Reworking a nanobody against a DUF6883 domain-containing protein from Methylobacterium

The surface covered by this nanobody is mostly greasy: one end of a helix, the strands beside it, and the loops that join them, with exposed backbone along the edges. The target is a DUF6883 domain-containing protein from an unclassified Methylobacterium, and the sequence shown may be only one domain of it.

Target: MRIQGEKIVGYLLNPMHPKGGSKAKFLLRFGFTAGQPNILADALVDHYVSAPDVQMIFDAVGSRRIVCEGPIKGVDGREPWIRSVWLIEEDLYGRLLTVIPLPARRNASS

Starting nanobody: DVQLVESGGGLVQPGGSLRLSCAASESISRFSVLAWYRQGPGEQRELVAVILNNGETFYADSVKGRFTISRDNAKNMVYLLMSNLRPEDTAVYYCNRLLLPPWGQGTQVTVSS

Structure prediction before any mutation:
């Protein structure tokens, strides 16, 4: 698995990012910090390993993606749900493309 | 920290069959995706078969209809049943969680007349 440090610090944990700011506010709320980017990286790998909902998707040009939905363990011990998307590269490493917060599992109306 | 150990390789004739086994050091029931890879002489490692935790399977085109991946969560085992083997199936076969190092030592399969 490859998770680029600039994706963590500059995007996933950057609340000022034009496109990712709300994702960053979500992740920071659970105790992840840009000062310790490896903590989020390790949590993302653990989420991938044990995600209960997984799909493999093929695009028209032969690229393969893994989509994982499941909990990520926050620094504070809470386990919010996320969707992660990983590209299967030609050397068979997985590159993180994105992380999307998912709504709370039991509450569609609140 | 998880160890996956491959076994069951050997020398077989073309058209033969072989079952590879993969023993895990931890319960595999928690693993979302398991896979078999292979690397032939002078070749890049390639993905051969994938099994998701929901039981869905995927195969490389070169092995479809001949190979079957399965998992036995109670025994902590992953299997690759190989049938109608060809010389081009000669490789070291590796079992792992999909896209995750480390790679084990693998098990050698040699298909030769």
């Amino acid at each position: 698995m490859r998770i680029q440090g600039e994706k963590i610090v500059g995007y996933l944990l950057n609340p000022m990012h034009p496109k990712g700011g709300s994702k960053a506010k979500f992740l920071l709320r659970f105790g992840f910090t840009a000062g310790q980017p490896n903590i989020l990286a390790d949590a993302l790998v653990d989420h991938y390993v044990s995600a209960p909902d997984v799909q493999m998707i093929f695009d028209a040009v032969g690229s393969r993606r893994i989509v994982c939905e499941g909990p990520i363990k926050g620094v504070d011990g809470r386990e919010p749900w996320i969707r992660s998307v990983w590209l299967i590269e030609e050397d068979l490493y997985g590159r993180l493309l994105t992380v999307i917060p998912l709504p709370a599992r039991r509450n569609a109306s609140s | 920290d998880v160890q996956l150990v491959e076994s069951g390789g050997g020398l077989v004739q073309p058209g033969g069959s072989l079952r590879l086994s993969c023993a895990a050091s931890e319960s595999i029931s928690r693993f979302s995706v398991l896979a078999w890879y292979r690397q032939g002489p002078g070749e890049q490692r390639e993905l051969v078969a994938v099994i998701l935790n929901n039981g869905e399977t995927f195969y490389a085109d070169s092995v479809k209809g001949r190979f079957t991946i399965s998992r036995d969560n109670a025994k902590n085992m992953v299997y690759l049943l190989m049938s109608n083997l060809r010389p081009e199936d000669t490789a070291v076969y590796y079992c792992n969680r999909l896209l995750l190092p480390p790679w084990g030592q693998g098990t050698q399969v040699t298909v030769s007349s």

Residues are numbered sequentially along each chain. On the target, the helix supplies V45, Y48, V49 and S50, the strands supply V54, M56, I66, I88, L92, Y93 and G94, and M1, A51, F58 and D91 lie in loops. In the starting nanobody, CDR1 ran along the helix end, where S32 hydrogen-bonded to the target's backbone at Y48 and V49. CDR2 leaned on the target's V54, M56 and F58. CDR3 laid L98, L99 and L100 over the target's I66, I88, L92, M1 and Y48. From the framework, Y37 and R45 touched the target's L92.

Nothing here was measured in a laboratory; the structures are computed, and each effect was judged by how well a structure prediction model rated the interface. Each design changed the parent, meaning the best design so far, and took its place only if the prediction preferred it.

1. The first design combined R30Y in CDR1 with F58I in CDR2. The binder's R30 made only slight contact with the target's V49 and S50, while its F58 lay against the target's M56 and F58. The pair is predicted to be very harmful, and the starting nanobody remained the parent. The model could not place the complex with any confidence, so there are no new contacts to read, and the two replacements cannot be told apart.

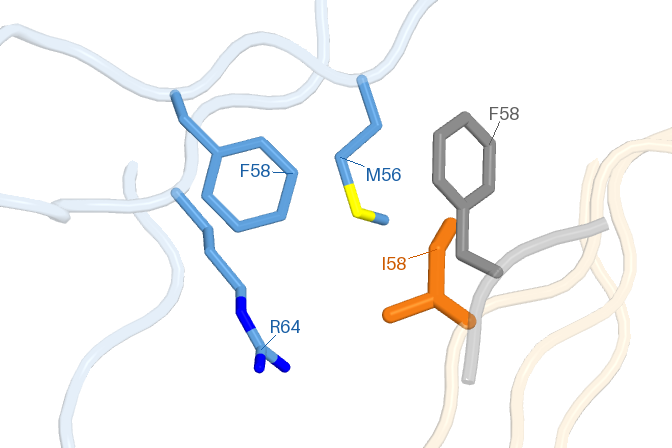
Close-up of F58I, with the old side chain gray, the new one orange, and the target's M56, F58 and R64 blue. Each close-up shows one of several predicted models, with close polar atoms joined by dashes; some don't hold up in repeat predictions, and the text doesn't count them.

2. Next came R97K/L98K, both in CDR3. R97 brushed the target's V49; L98 hydrogen-bonded through its backbone to the target's Y48 and set its side chain against I66. This design falls far behind in the prediction, and the parent stayed. Again no trustworthy arrangement emerged. R97K keeps a positive charge, whereas L98K puts a new one where a greasy side chain had been, so L98K is the likelier culprit, though the pair was never separated.

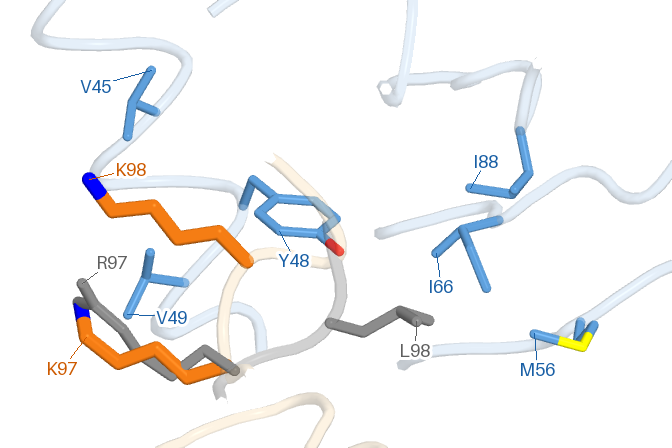
Close-up of L98K and R97K, with the target's V45, Y48, V49, M56, I66 and I88.

3. P101R replaced a proline late in CDR3 that made only passing contact with the target's M1. It is predicted to be helpful, and became the new parent. The side chain of R101 hydrogen-bonded to the target's backbone at D91 and L92 and lay along Y93, while the binder's L52 picked up a contact with the target's Q55. A plausible reason is that arginine is long and polar enough to make hydrogen bonds that proline's side chain cannot.

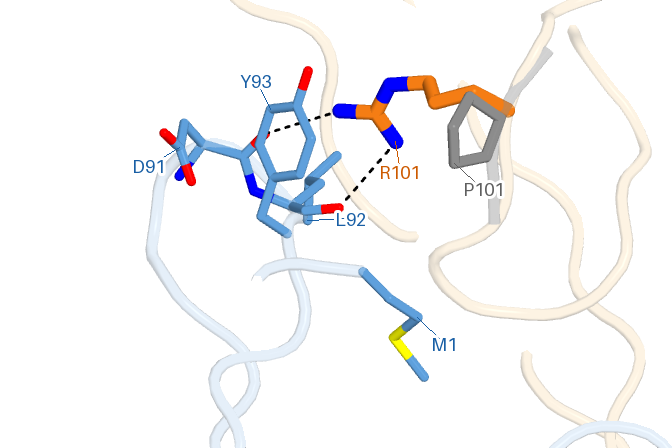
Close-up of P101R, with the target's M1, D91, L92 and Y93.

4. F58M/L99F changed CDR2 and CDR3 together. F58 touched the target's M56 and F58; L99 paired backbone to backbone with M1 and rested on M1, I88, L92 and G94. The modelled interaction gets much weaker, and the P101R design remained the parent. M58 met the target's M56 and R64. F99 spread over M1, Y48, I66, I88, Y93 and G94, but its backbone pairing with M1 was gone, as was R101's hydrogen bond to the backbone of L92. The larger ring may have disturbed its neighbors, but F58M could share the blame.

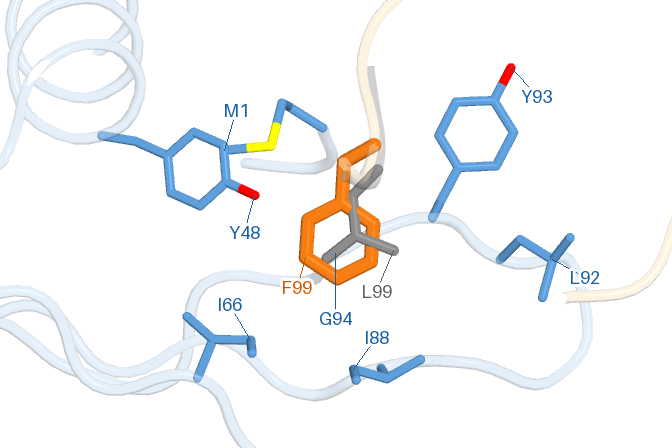
Close-up of L99F, with the target's M1, Y48, I66, I88, L92, Y93 and G94.

5. L99D tested the same CDR3 position alone, swapping the leucine that sat on the target's M1, I88, L92 and G94 for an acid. It is predicted to be severely harmful, so the parent held. No dependable pose was produced. The likely reason is that a negative charge is poorly suited to a spot lined with greasy side chains.

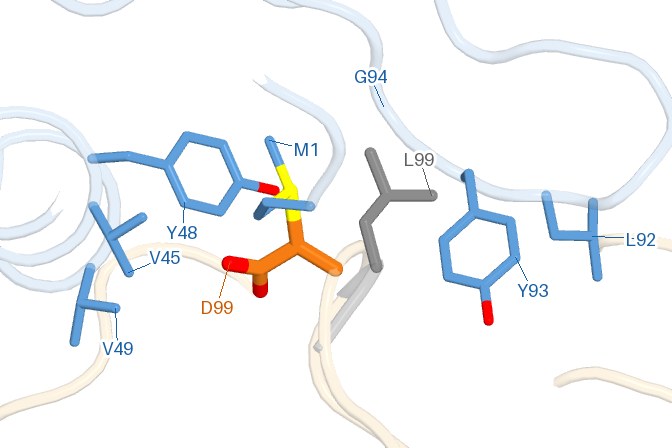
Close-up of L99D, with the target's M1, V45, Y48, V49, L92, Y93 and G94.

6. F58I returned, this time on its own. The parent's F58 touched the target's M56 and F58. The replacement is predicted to be harmless, with no real gain, and was not carried forward. I58 kept M56 but let go of the target's F58. Elsewhere the binder's F31 met V49 and S32 hydrogen-bonded to the backbone of A51, while L52 lost Q55. Isoleucine is still greasy and fairly bulky, which may be enough here.

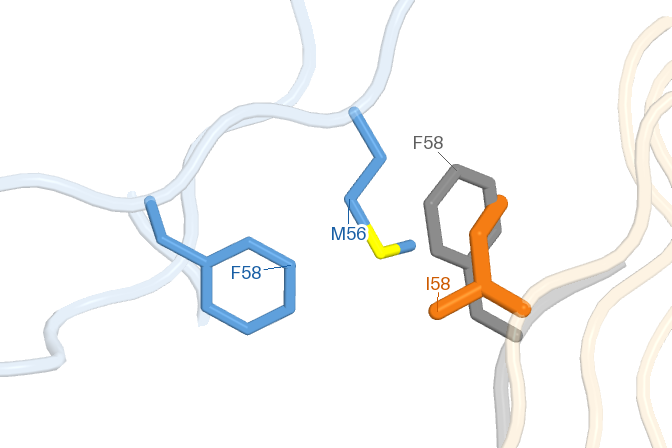
Close-up of F58I, with the target's M56 and F58.

7. F58A trimmed that same CDR2 side chain, with its contacts to the target's M56 and F58, down to a methyl group. The design comes out behind in the prediction, and the parent was kept. A58 had no lasting contact with the target; L99 gained I66, and L52 lost Q55. Alanine is probably too small to fill the space that phenylalanine or isoleucine can occupy.

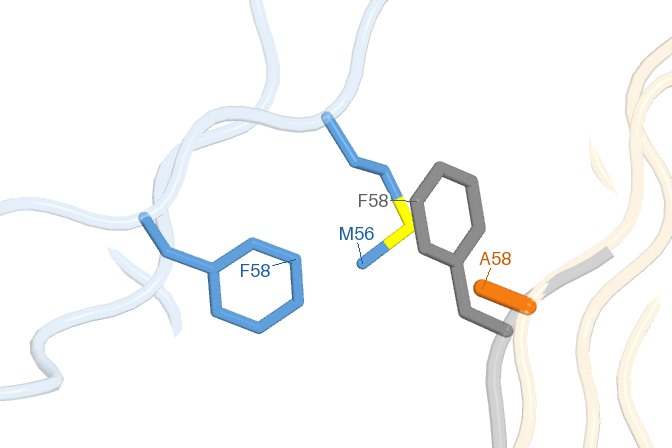
Close-up of F58A, with the target's M56 and F58.

8. L98F enlarged the CDR3 residue whose backbone hydrogen-bonded to the target's Y48 and whose side chain sat on I66. The modelled interaction gets stronger, making this the new parent, with P101R retained. F98 kept the backbone hydrogen bond and reached M56 and I88 as well as I66. Around it, F31 met V49, L52 exchanged Q55 for M56, S32 traded a hydrogen bond at Y48 for one at A51, and R45 lost L92. The wider greasy contact of the aromatic ring is a reasonable explanation.

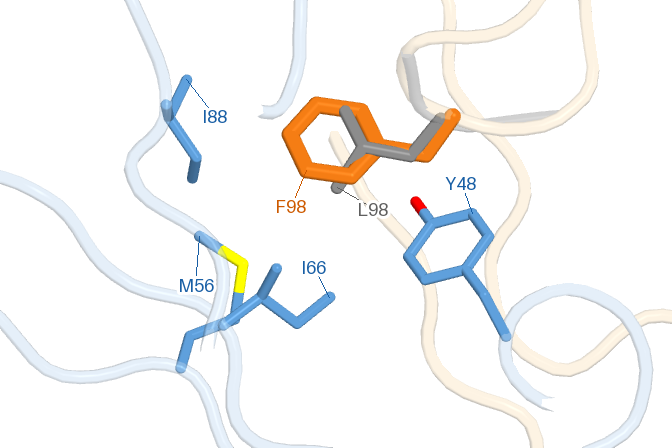
Close-up of L98F, with the target's Y48, M56, I66 and I88.

9. L99M made a seemingly mild change in CDR3. In the parent, L99 paired with the backbone of the target's M1 and lay on I88, L92 and Y93. Even so, the design is predicted to be far worse, and the parent stood. M99 kept the backbone pairing and touched M1, Y48, I88, Y93 and G94, but not L92. R101 lost its hydrogen bond to the backbone of L92 while gaining one to Y93, and L52 lost M56. The contacts, taken together, do not account for so large a drop.

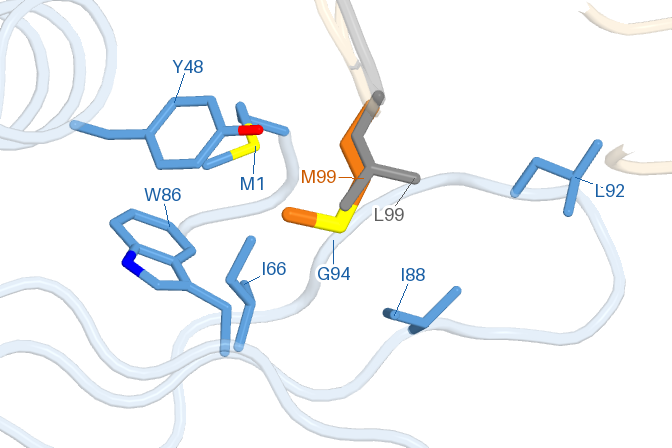
Close-up of L99M, with the target's M1, Y48, I66, W86, I88, L92 and G94.

10. F98W put a still larger aromatic in place of the phenylalanine that rested on the target's M56, I66 and I88. In the prediction it comes out far behind, so F98 stayed. The model offered no reliable pose. Tryptophan's extra bulk may be more than this site can take, but without a pose that remains a guess.

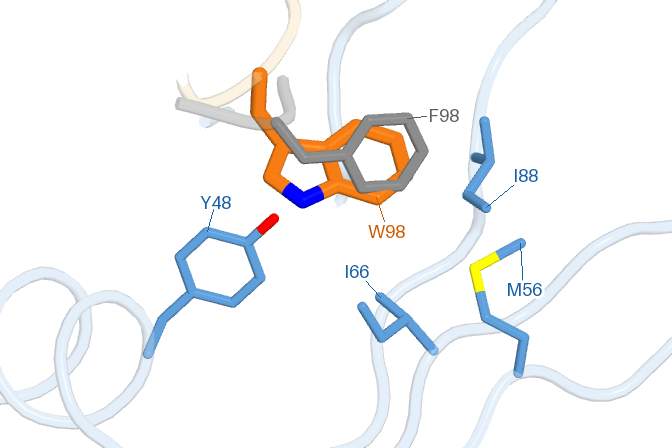
Close-up of F98W, the variant laid onto the earlier design's pose, with the target's Y48, M56, I66 and I88.

11. L99F/R101K altered two CDR3 neighbors. L99 paired with the backbone of M1 and covered the target's I88, L92 and Y93; R101 hydrogen-bonded to the backbone of D91 and L92 and lay against Y93. The pair is predicted to be strongly harmful, and neither replacement was kept. With no credible pose, the contacts explain nothing. L99F has now failed in two pairings, but never alone.

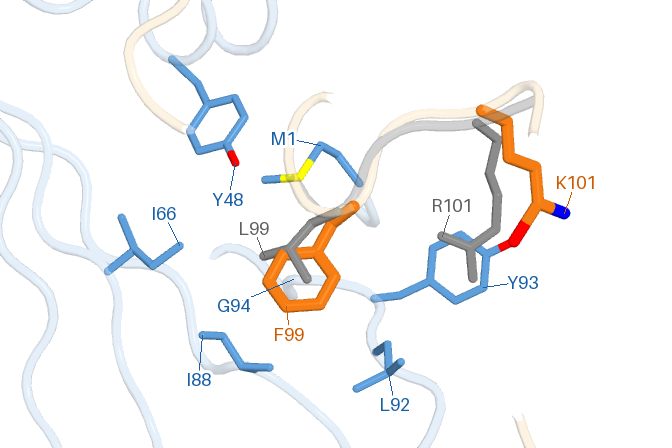
Close-up of L99F and R101K, with the target's M1, Y48, I66, I88, L92, Y93 and G94.

12. S32G/V50I joined CDR1 to CDR2. S32 paired backbone to backbone with the target's V49, and its side chain hydrogen-bonded to the backbone of V49 and A51; V50 only grazed M56. The modelled interaction gets weaker, and the parent remained. G32 kept the backbone pairing but had no side chain for the other hydrogen bonds. I50 touched M56 as lightly as before, and L99 gained M1. The lost hydrogen bonds are the clearest change, yet this design alone cannot show that they matter.

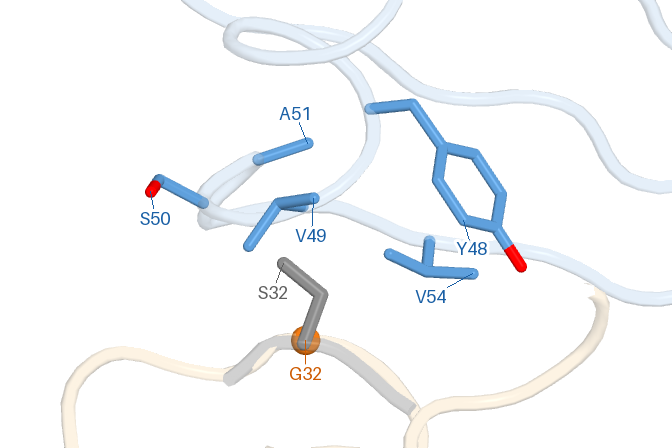
Close-up of S32G, with the target's Y48, V49, S50, A51 and V54.

13. F98I replaced the CDR3 ring, which touched the target's M56, I66 and I88, with a branched greasy side chain. It is predicted to be very harmful, and F98 was retained. I98 kept the backbone hydrogen bond to Y48 but touched only I66. R45 and L99 gained L92 and G94 respectively, while L52 lost M56. Isoleucine probably covers too little of the greasy surface that the ring had reached.

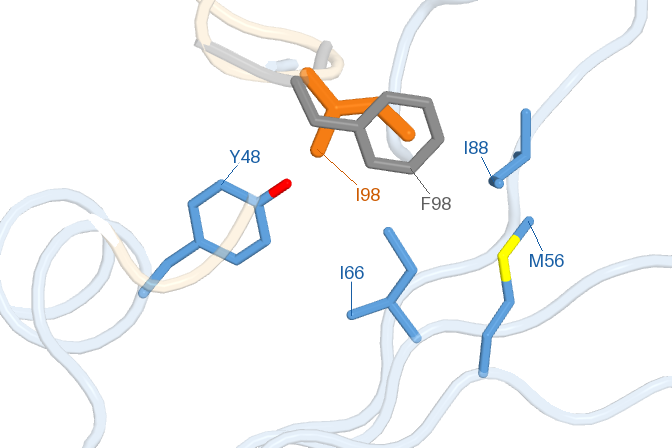
Close-up of F98I, with the target's Y48, M56, I66 and I88.

14. L52I/F98W paired a CDR2 change with a tryptophan already seen at position 98. L52 lay on the target's V54 and M56, and F98 on M56, I66 and I88. This design too lands far behind in the prediction, leaving the parent as it was. No confident arrangement was available. F98W had done as badly alone, so it may be sufficient explanation, and the effect of L52I stays unknown.

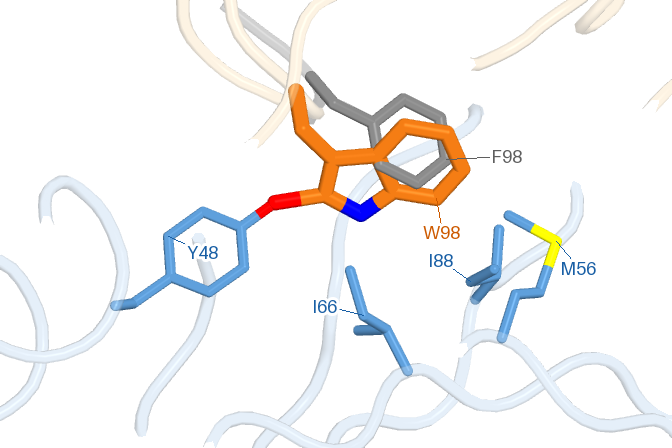
Close-up of F98W, with the target's Y48, M56, I66 and I88.

15. S32A removed the CDR1 hydroxyl that hydrogen-bonded to the target's backbone at V49 and A51, leaving the rest of the chain alone. It is predicted to be harmless, neither better nor worse, and the serine stayed. A32 kept its backbone pairing with V49 and rested against A51. Those side-chain hydrogen bonds therefore seem dispensable, so their loss alone is a poor explanation for the S32G/V50I result.

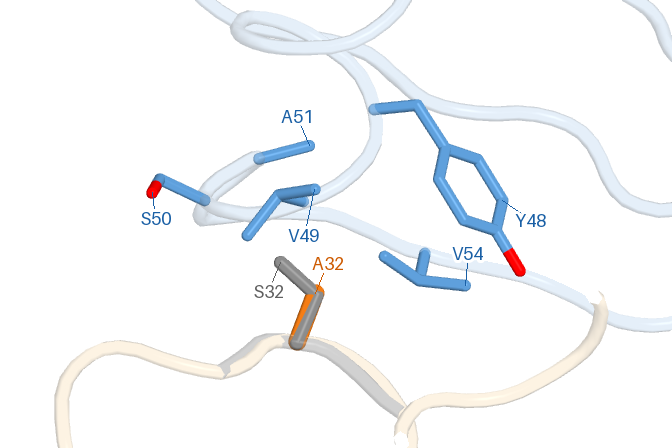
Close-up of S32A, with the target's Y48, V49, S50, A51 and V54.

16. F58I was tried once more, now beside F98. As before, F58 touched the target's M56 and F58. The prediction shows no meaningful change, and the parent kept its phenylalanine. I58 held on to M56 alone. The backbone of R30 gained a hydrogen bond to S50, while L99 lost its backbone pairing with M1. As in the earlier test, a medium-sized greasy side chain appears adequate.

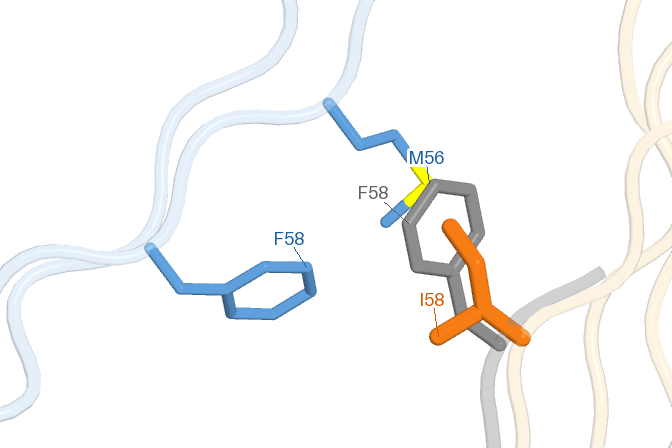
Close-up of F58I, with the target's M56 and F58.

17. F31Y added a hydroxyl to the CDR1 ring that lay against the target's V49. The predicted effect is neutral, and the replacement was not adopted. Y31 still touched V49. The ring was preserved, and the added polar group brought no new contact, which fits the flat result.

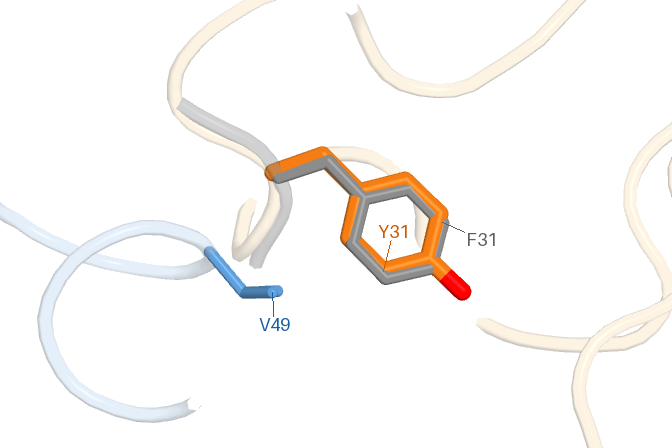
Close-up of F31Y, with the target's V49.

18. F31I/F58W changed CDR1 and CDR2 at once. F31 touched the target's V49, and F58 touched M56 and F58. Together they are predicted to be helpful, and this design became the parent, keeping L98F and P101R. I31 only skimmed V49, while W58 held both M56 and F58. E56 gained M56, F98 shifted from M56 to the target's F58, and N53 lost hydrogen bonds to the backbone of A51 and P52. The broad greasy face of tryptophan may help, but neither replacement was tested alone.

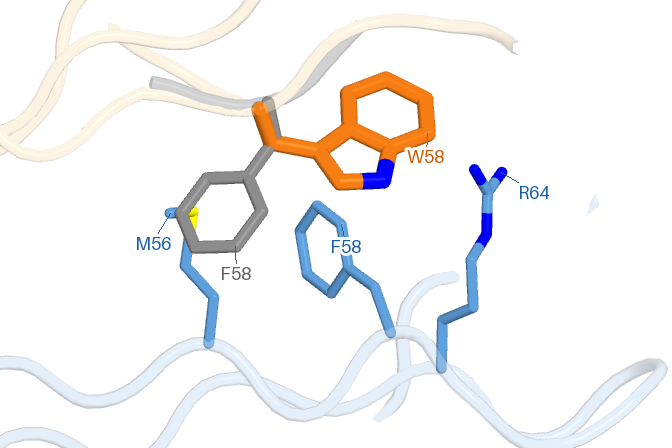
Close-up of F58W, with the target's M56, F58 and R64.

19. L52E/R101Q changed CDR2 and CDR3. L52 lay on the target's V54 and M56; R101 hydrogen-bonded to the backbone of D91 and L92 and touched Y93. The design is predicted to be harmful, so the parent survived. E52 kept M56 but lost V54. Q101 stayed on Y93 but hydrogen-bonded to the backbone of M1 instead of D91 and L92. I31 gained V49, while E56 and W58 lost M56. A charge at greasy position 52 and the lost arginine hydrogen bonds are both plausible causes, and they were not separated.

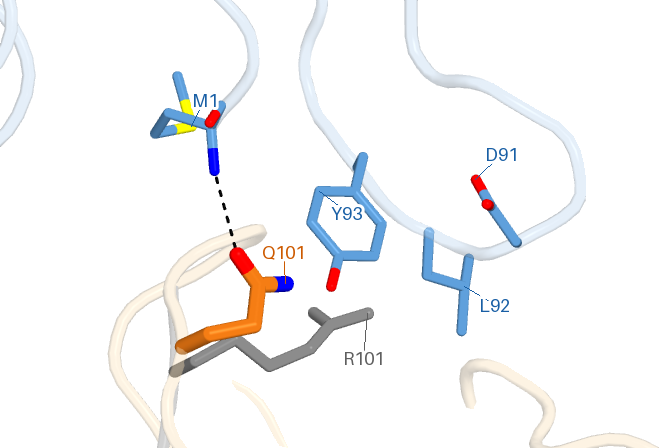
Close-up of R101Q, with the target's M1, D91, L92 and Y93.

The best design overall is therefore the one that carries F31I, F58W, L98F and P101R, predicted to be far better than the starting nanobody.

Final nanobody: DVQLVESGGGLVQPGGSLRLSCAASESISRISVLAWYRQGPGEQRELVAVILNNGETWYADSVKGRFTISRDNAKNMVYLLMSNLRPEDTAVYYCNRFLLRPWGQGTQVTVSS

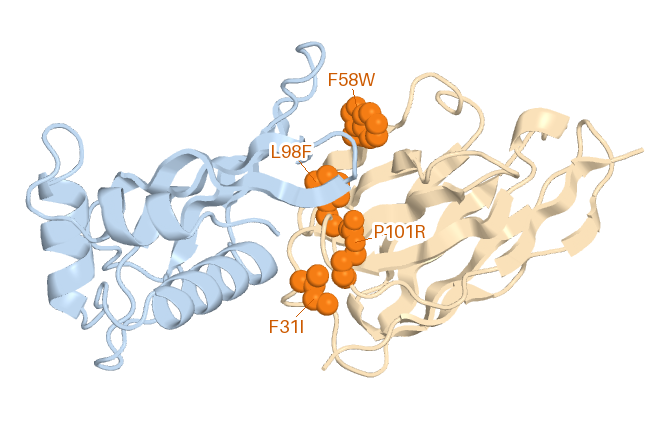
The whole final complex, with the target pale blue, the binder pale orange, and the side chains that differ from the start as orange spheres.

What this target wants from a binder, as far as the predictions go, is a greasy CDR3 core with polar reach at its edge. Position 99 should stay leucine, over the target's I88, L92 and Y93: aspartate and methionine each failed badly alone, and phenylalanine failed in both pairings. Position 98 favors phenylalanine, against the target's F58, I66 and I88. Leucine was workable but weaker in the prediction, isoleucine and tryptophan fared far worse, and lysine failed alongside R97K. At position 101, arginine is favored for its hydrogen bonds to the backbone of D91 and L92; lysine and glutamine appeared only in losing pairs, so their own effects are unsettled.

In CDR2, position 58 needs a greasy side chain with some size to meet the target's M56 and F58. Phenylalanine and isoleucine were interchangeable in the prediction, alanine was too little, and tryptophan looks promising, though it arrived with F31I. Leucine at position 52 suits the target's V54 and M56, and a charge there is best avoided until tested alone. CDR1 is more forgiving: position 31 accepted tyrosine, and position 32 accepted alanine while its backbone pairing with V49 held. Glycine at position 32 remains doubtful, since it was tried only with V50I. The binder's V33, Y37, R45 and L100 also touch the target but were never varied, so keeping them is the cautious choice, not a tested lesson.